The target is the toxin CcdB from Enterovirga rhinocerotis.

Target sequence: MRQFSVCRLKGRSGTLSGRLVVVLQHDLLSDLRTRIVAPLLSLTEADAIGRIAPEVAFGGRRYRLCLYELMTIDISSLSEPSGTVDVHDAVMRGIDQIFAGV

Starting antibody Fv, with heavy (HC) and light (LC) chains each numbered sequentially: VH: QVQLQQPGAEVVKPGASVRLSCKASGYTFTKYYMNWVKQRPGQGLEWIGNIDPSDGDTNHNEKFKSKATLTADTSSSTAYMQLSSLTSDDSAVYYCARSNWYELAFQYWGQGTTLTVSS VL: DVQMTQSPASLSVSVGETVTITCRASENIDDDLAWYQQKQGKSPQLLVYAASILHAGVPSRFSGSGSGTQYSLKINSLQSEDFGSYYCQHYSYDGSTFGSGTKLEIK

Co-folded model of the target and the binder:
């Protein structure tokens, strides 16, 4: 499961079950049984939060990648990936804002 | 080339059980949910439930939870729905339909099986 | 559970007219809405998904719109092959609800 893969959360993941997520964890950590992910929410759900929810295109729709909702998910609770998104710089900027206040 | 093949008709007696089949081809069976939909004559569409063939996980419309059992056989790429304790209310057309994994709308439908419950 | 209220239940219209069918969800469904056409004796066919995205091969006279709880399907310049039943659907990984349907009949 590669960094920036798009997956779906399987049915035991709480309030975000069935949501699309992006794997944020670097591939060097692939031996871990868990992945750090952030959800993709529709633009109508998550509309206003600048760098911590950057806009991402996937599958003909536009989403907000909600970096303020990071989750650690067991890999067995992620679907097979279906492509990747090119979000490295947007993710780093959002993470900097969340953790460092810049 | 995605195809969902269903038998055209089944006739069964009240009180019996029946297992309806949906044979998938033209795609990787384990990557997509399979859904089941009921339609009585002259009536609308009613979602019964779905199955994730990769792990056998199912979700049901609460109305059908005791009526319908959903299974999948990955070796034959076939989804099954067993309907139990059949009554005349179970007489309907039953469709299988595949969701796209990322948009979940029902893009591909079987032709439907007409189930007749008659004494 | 999400409830879908579809209207009207039926329409009697002529070829060339413009038709609008509406669906209201009982709660925000975030554009997870599809429209299906079903001709007599046939399986439903997907017209629109994600509220506004036309499925491949669907004529451009069909369009979907709306957001939140209010959604519409519009058919411009109705053709003879467009008569049949139409259903909206809220979809999710663990559930789905269809509207009650709209029968579109020739006047």
């Amino acid at each position: 499961m590669r960094q920036f893969s798009v997956c779906r959360l399987k049915g035991r993941s709480g309030t975000l079950s069935g949501r699309l997520v992006v794997v944020l964890q670097h591939d060097l950590l692939s031996d871990l049984r868990t992945r750090i992910v952030a959800p993709l929410l529709s633009l109508t759900e998550a509309d206003a939060i600048g760098r911590i929810a950057p806009e991402v295109a996937f599958g003909g729709r536009r989403y907000r990648l909600c970096l303020y909702e990071l989750m650690t998910i067991d890999i067995s609770s992620l679907s097979e990936p279906s492509g990747t998104v090119d979000v490295h710089d947007a993710v780093m900027r959002g993470i900097d804002q969340i953790f460092a206040g810049v | 080339q995605v195809q969902l093949q269903q038998p055209g008709a089944e006739v069964v007696k009240p009180g019996a059980s029946v297992r309806l089949s949906c044979k998938a081809s033209g795609y990787t069976f384990t990557k997509y949910y399979m859904n089941w939909v009921k339609q009585r004559p002259g009536q609308g569409l009613e979602w019964i439930g779905n199955i994730d063939p990769s792990d056998g996980d199912t979700n049901h419309n609460e109305k059908f939870k005791s009526k319908a059992t959903l299974t999948a056989d990955t070796s034959s790429s076939t989804a099954y729905m067993q309907l139990s304790s059949l009554t005349s209310d179970d007489s309907a057309v039953y469709y299988c339909a595949r969701s796209n994994w990322y948009e979940l709308a029902f893009q591909y439908w079987g032709q439907g099986t007409t189930l007749t419950v008659s004494s | 559970d999400v409830q879908m209220t579809q209207s009207p239940a039926s329409l009697s219209v002529s070829v060339g007219e413009t038709v609008t069918i509406t669906c209201r969800a009982s709660e925000n469904i975030d554009d997870d809405l599809a429209w299906y056409q079903q001709k007599q004796g046939k399986s439903p066919q997907l017209l629109v998904y994600a509220a506004s995205i036309l499925h491949a091969g669907v004529p451009s006279r069909f369009s979907g719109s709306g957001s939140g709880t209010q959604y519409s399907l519009k058919i411009n310049s109705l053709q003879s092959e467009d008569f049949g039943s139409y259903y909206c659907q809220h979809y999710s990984y663990d559930g789905s609800t269809f509207g009650s349907g709209t029968k579109l009949e020739i006047k």

All structures are computed, and all binding changes reflect a model's assessment of each variant's interface rather than measurements.

Here LC Y93T sharply lowers predicted binding relative to the starting design, which serves as the parent. LC Y93, in CDR-L3, rests against target G11, S17 and G18, whereas the threonine variant cannot be placed reliably. Glycines leave backbone exposed for a flat ring to cover, and threonine is probably too short to do so.

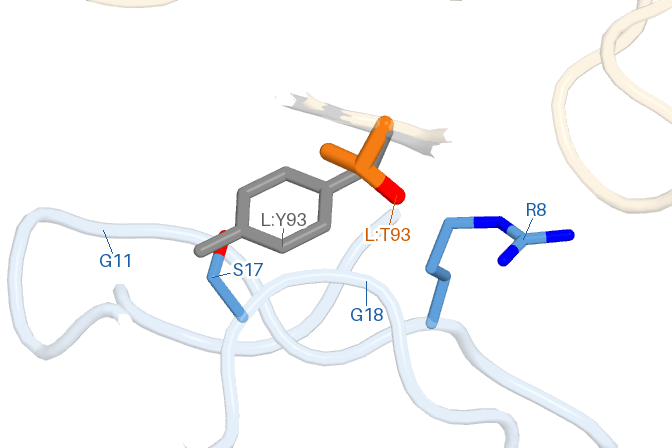
LC Y93T near target R8, G11, S17 and G18, with the old side chain gray, the new one orange and target residues blue. The close-ups each come from a single predicted structure, whose polar contacts are dashed; some don't hold up in repeat predictions, and the text doesn't count them.

One would expect the LC D30M variant to bind more weakly than the parent. LC D30, in CDR-L1, lies close to the like charge of target E45. Methionine removes that potential repulsion, yet the modelled complex becomes uncertain, suggesting that a small polar group suits this spot better.

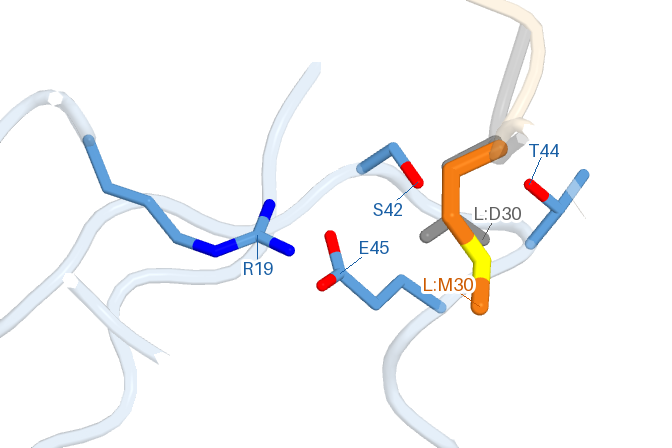
LC D30M near target R19, S42, T44 and E45.

Following LC D30Y, the target is predicted to be bound less well than by the parent. Tyrosine also removes the charge beside target E45 and also yields no dependable binding mode. Both replacements are larger and greasier than aspartate, which may fit poorly against this polar loop.

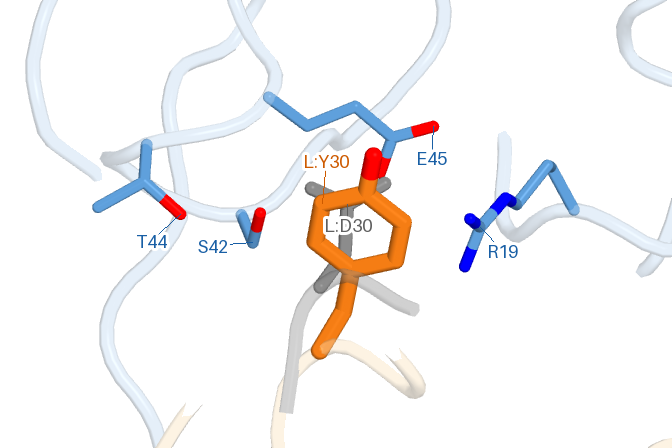
LC D30Y near target R19, S42, T44 and E45.

Introducing LC Y93S is expected to lower binding. Serine retains a hydroxyl but lacks the ring that covers target G11, S17 and G18, and the model finds no clear placement. As with threonine, a hydroxyl on a short side chain appears insufficient.

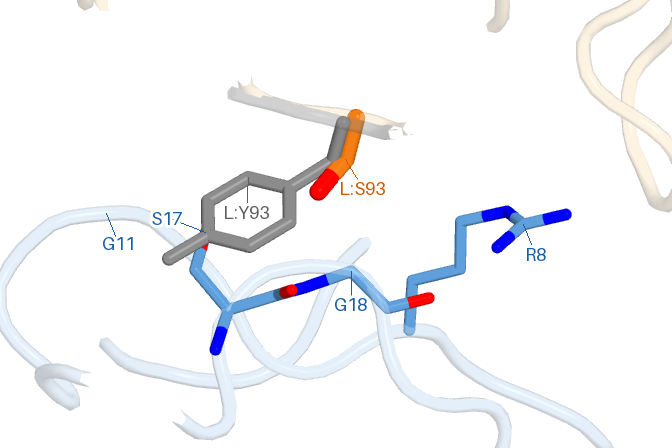
LC Y93S near target R8, G11, S17 and G18.

Once HC D55G is introduced, the antibody becomes a weaker binder in the model. HC D55, in CDR-H2, forms a salt bridge with target K10. Glycine cannot supply that charge and may loosen the loop, and the variant's position on the target is unresolved.

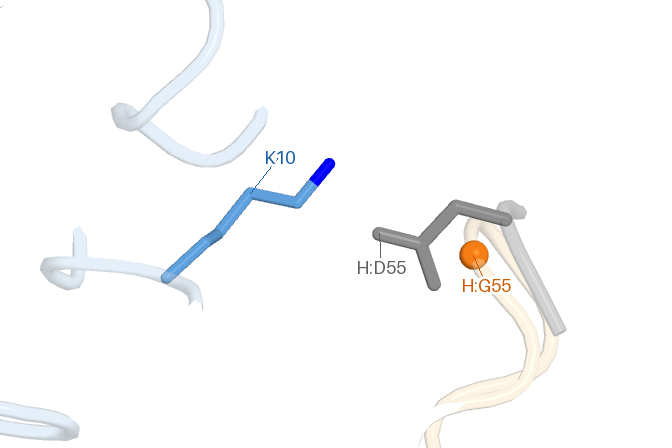
HC D55G near target K10.

For HC W101Y, the predicted binding outlook is strongly positive. In CDR-H3, HC W101 lies against target V6, C7, R8, L20 and S82, with a backbone hydrogen bond to R8. Tyrosine keeps that bond and settles against target S79 instead. The neighboring HC Y102 gains hydrogen bonds to target Y63 and the backbone of target F58, and LC D30 gains one to target S42.

LC A50 loses contact with target R61, and LC Y93 with target G11. The smaller ring may let the loop seat in a way that favors hydrogen bonding, outweighing these losses. This design becomes the parent.

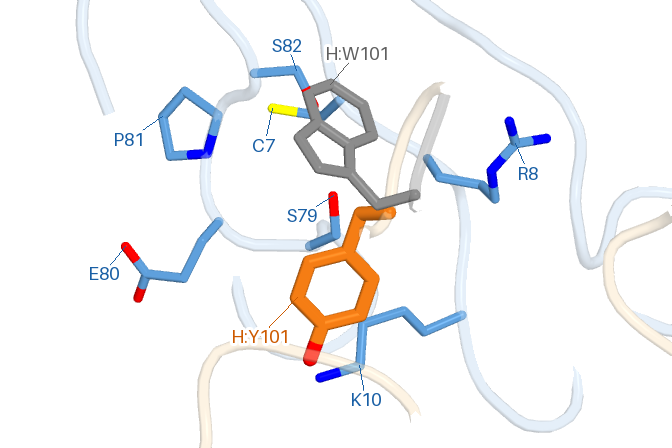
HC W101Y near target C7, R8, K10 and S79 to S82.

Here HC Y101F greatly lowers predicted binding. Phenylalanine preserves the backbone bond to target R8 and the contact with S79, and also touches target V6, C7, R8, E80, P81 and S82, while LC D30 loses its bond to target S42. Broader contact is therefore no guarantee of improvement. The tyrosine hydroxyl seems to matter, perhaps by positioning the ring, although no hydrogen bond is seen for it.

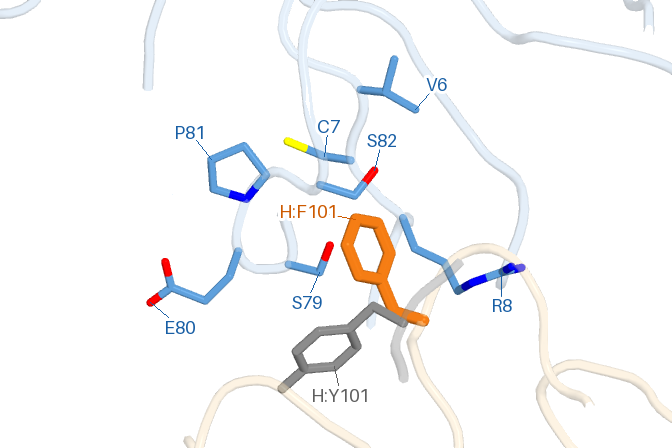
HC Y101F near target V6 to R8 and S79 to S82.

One would expect the HC Y101G variant to bind far more weakly than the parent. Glycine only grazes target R8, giving up the backbone bond and the contact with target S79. HC Y102 also loses its bonds to target F58 and Y63, and new contacts from LC A50 to target R61 and LC I53 to target G60 do not compensate. The ring at HC 101 plausibly helps hold its neighbor in place.

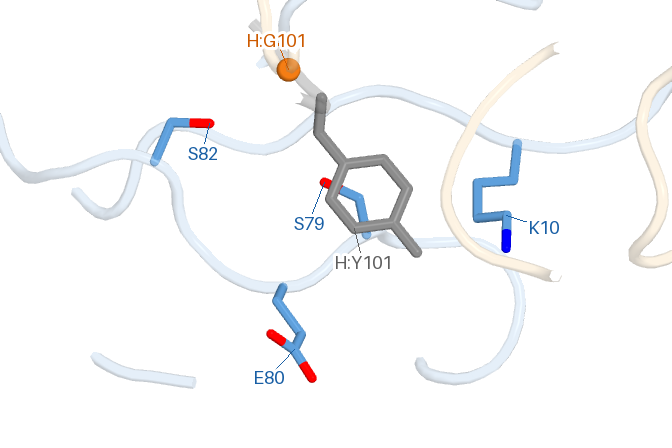
HC Y101G near target K10, S79, E80 and S82.

Following HC Y102W, the target is predicted to be bound much less well. Like the tyrosine, tryptophan bonds through its backbone to target R8 and meets target L20, F58, G59 and S82. However, it loses all contact with target Y63 and the bond to the target F58 backbone, and LC D30 loses its bond to target S42. LC A50 and LC I53 again pick up target R61 and G60. This site appears to need a precisely placed hydroxyl as well as a ring.

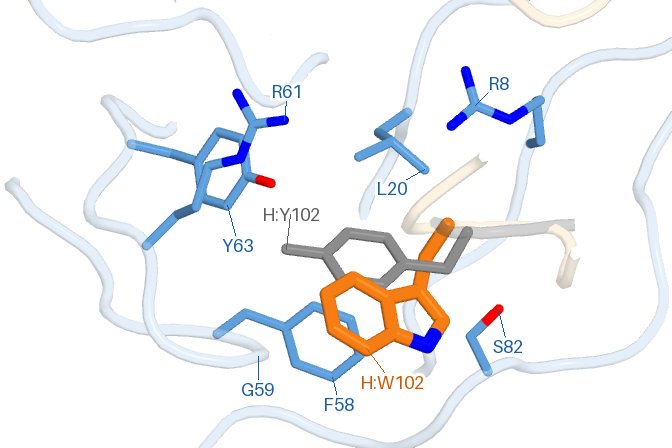
HC Y102W near target R8, L20, F58, G59, R61, Y63 and S82.

Introducing LC D32A is expected to lower binding substantially. LC D32, in CDR-L1, forms a salt bridge with target R61, which alanine cannot make. No trustworthy complex emerges, consistent with this charge pair anchoring the light chain.

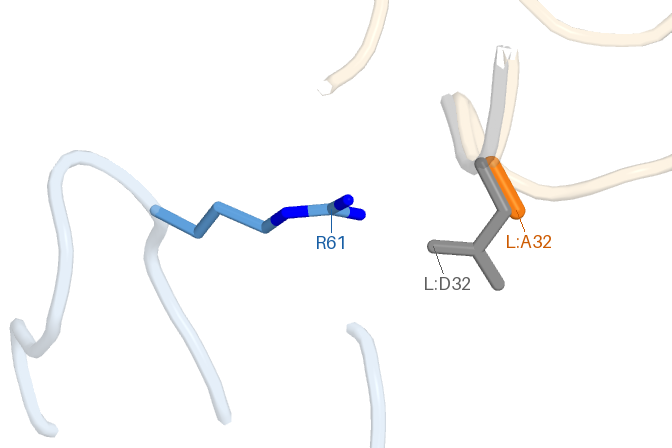
LC D32A near target R61, with the variant laid onto the earlier design's pose.

Once HC L104E is introduced, the antibody becomes a much weaker binder in the model. HC L104, in CDR-H3, leans on target R8. Glutamate could in principle pair with that arginine, but the variant has no well-defined placement. The leucine probably supplies nonpolar contact in a spot where a charge is costly to bury.

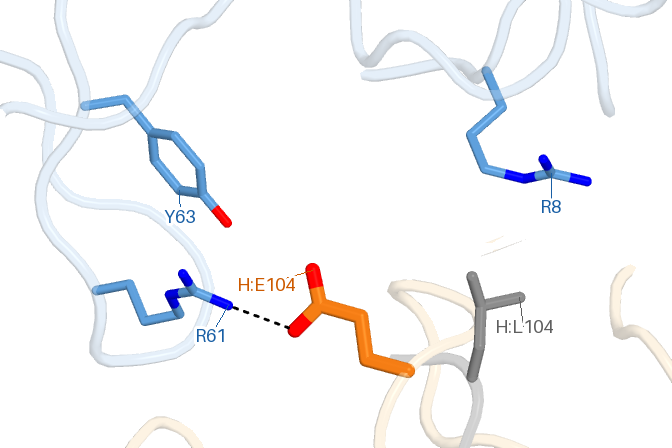
HC L104E near target R8, R61 and Y63.

For HC D57T, the predicted binding outlook is positive. HC D57, in CDR-H2, only brushes target G11, whereas threonine sits against both G11 and R12 of the target. Its neutral, branched side chain may fit this loop more closely than a carboxylate that forms no salt bridge. The parent now carries HC W101Y+D57T.

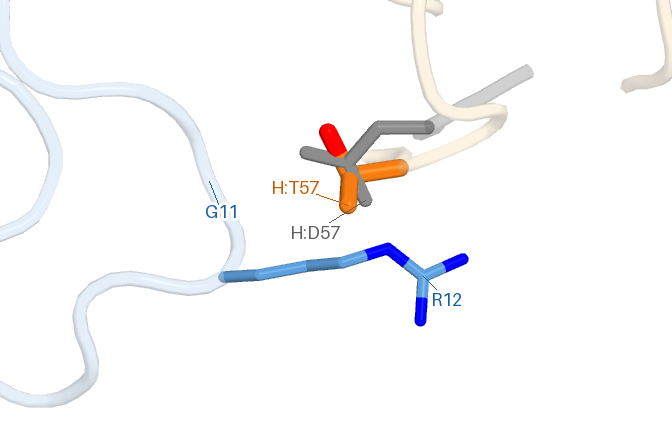
HC D57T near target G11 and R12.

Here HC L104P markedly lowers predicted binding. Replacing the leucine that contacts target R8 leaves the complex poorly determined. Proline is nonpolar, but its shorter reach and constrained backbone probably prevent it from filling the same space.

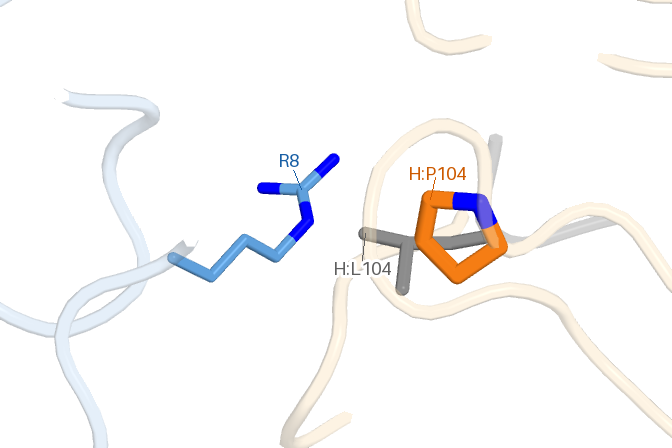
HC L104P near target R8.

One would expect the HC E103Y variant to bind far more weakly than the parent. HC E103, in CDR-H3, forms a salt bridge with target R61, and with tyrosine the model cannot settle on a binding mode. Together with LC D32A, this suggests that the arginine needs an acidic partner from each chain.

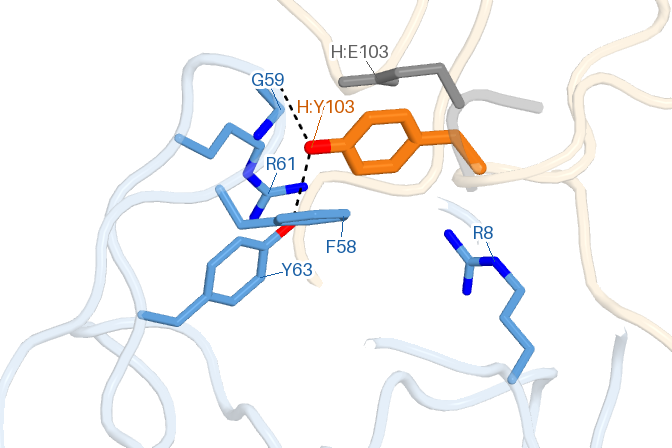
HC E103Y near target R8, F58, G59, R61 and Y63.

Following HC F106P, the target is predicted to be bound better than by the parent. Neither residue at this CDR-H3 position makes lasting contact with the target. Elsewhere, LC N28 gains a hydrogen bond to target T44 and LC D30 nestles against target S42, while LC D31 loses a backbone bond to target R61. The effect appears indirect, possibly through loop shape or the pairing of the chains. The parent now carries HC W101Y+D57T+F106P.

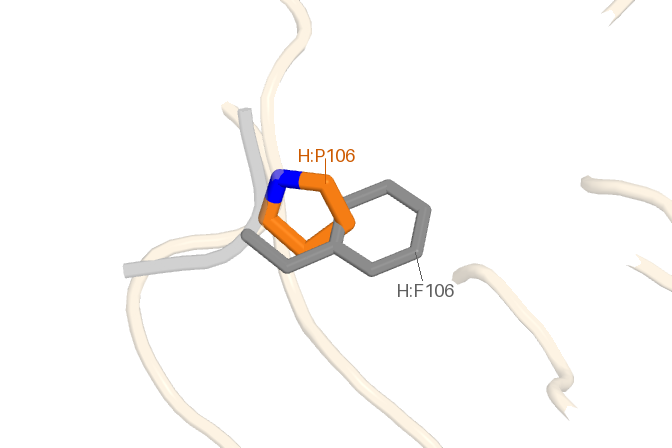
HC F106P, with no target residue close enough to be drawn.

Introducing HC L104Q is expected to lower binding. Glutamine makes only glancing contact with target R8, where leucine fits closely. Contacts are also lost between HC Y33 and target R8, HC T57 and target G11, and LC N28 and target T44. With glutamate, proline and glutamine all faring worse, both the shape and the nonpolar character of leucine seem to count.

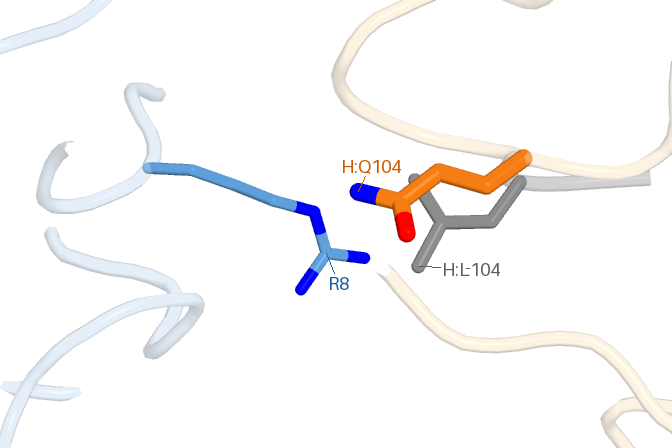
HC L104Q near target R8.

Once LC Y93N is introduced, the antibody becomes a much weaker binder in the model. Tyrosine spans target S17 and G18, but asparagine retains only G18. HC Y33 also parts from target R8, and HC T57 from target G11. Like serine and threonine, asparagine probably offers too little surface to replace the ring.

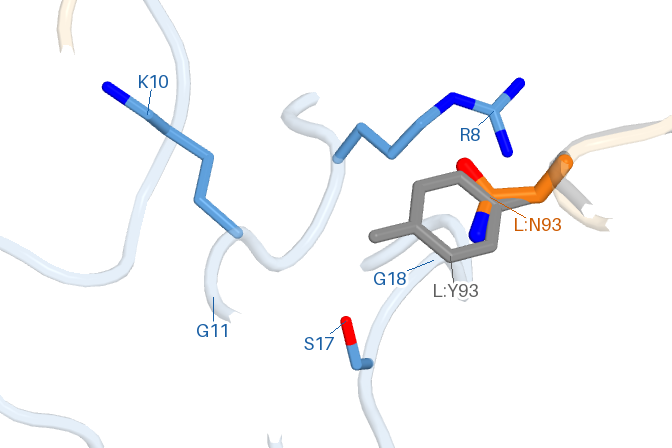
LC Y93N near target R8, K10, G11, S17 and G18.

The best design overall carries HC W101Y+D57T+F106P. It has a confidently modelled interface and is predicted to bind far better than the starting design.

Final sequence: VH: QVQLQQPGAEVVKPGASVRLSCKASGYTFTKYYMNWVKQRPGQGLEWIGNIDPSDGTTNHNEKFKSKATLTADTSSSTAYMQLSSLTSDDSAVYYCARSNYYELAPQYWGQGTTLTVSS VL: DVQMTQSPASLSVSVGETVTITCRASENIDDDLAWYQQKQGKSPQLLVYAASILHAGVPSRFSGSGSGTQYSLKINSLQSEDFGSYYCQHYSYDGSTFGSGTKLEIK

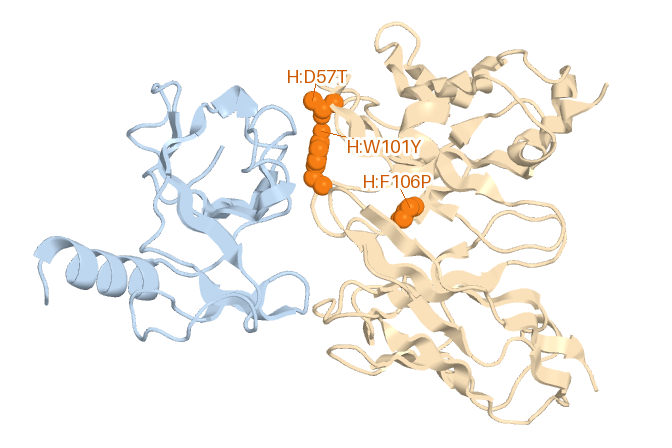
The whole final complex, with the target pale blue, the binder pale orange and side chains that differ from the start as orange spheres.

Against this target, the predictions favor an interface built around its R8 and R61. At target R8, they favor tyrosines at HC 101 and HC 102 for backbone hydrogen bonds, with leucine at HC 104 alongside. HC Y102 also covers target L20 and bonds to target F58 and Y63. Target R61 calls for acidic side chains at HC 103 and LC 32, supported by a hydrogen bond from LC Y91.

Around this core, the predictions favor tyrosine at LC 93 over target S17 and G18, threonine at HC 57 against target G11, and proline at HC 106 away from the target surface. Aspartate is preferred at HC 55, which ends up against target R12, and at LC 30, which bonds to target S42 and T44 despite the nearby E45. They disfavor removing the acidic partners of target R61, exchanging either CDR-H3 tyrosine for the other rings tried, shrinking HC 101 or LC 93, adding bulk at LC 30, and placing a polar residue or proline at HC 104.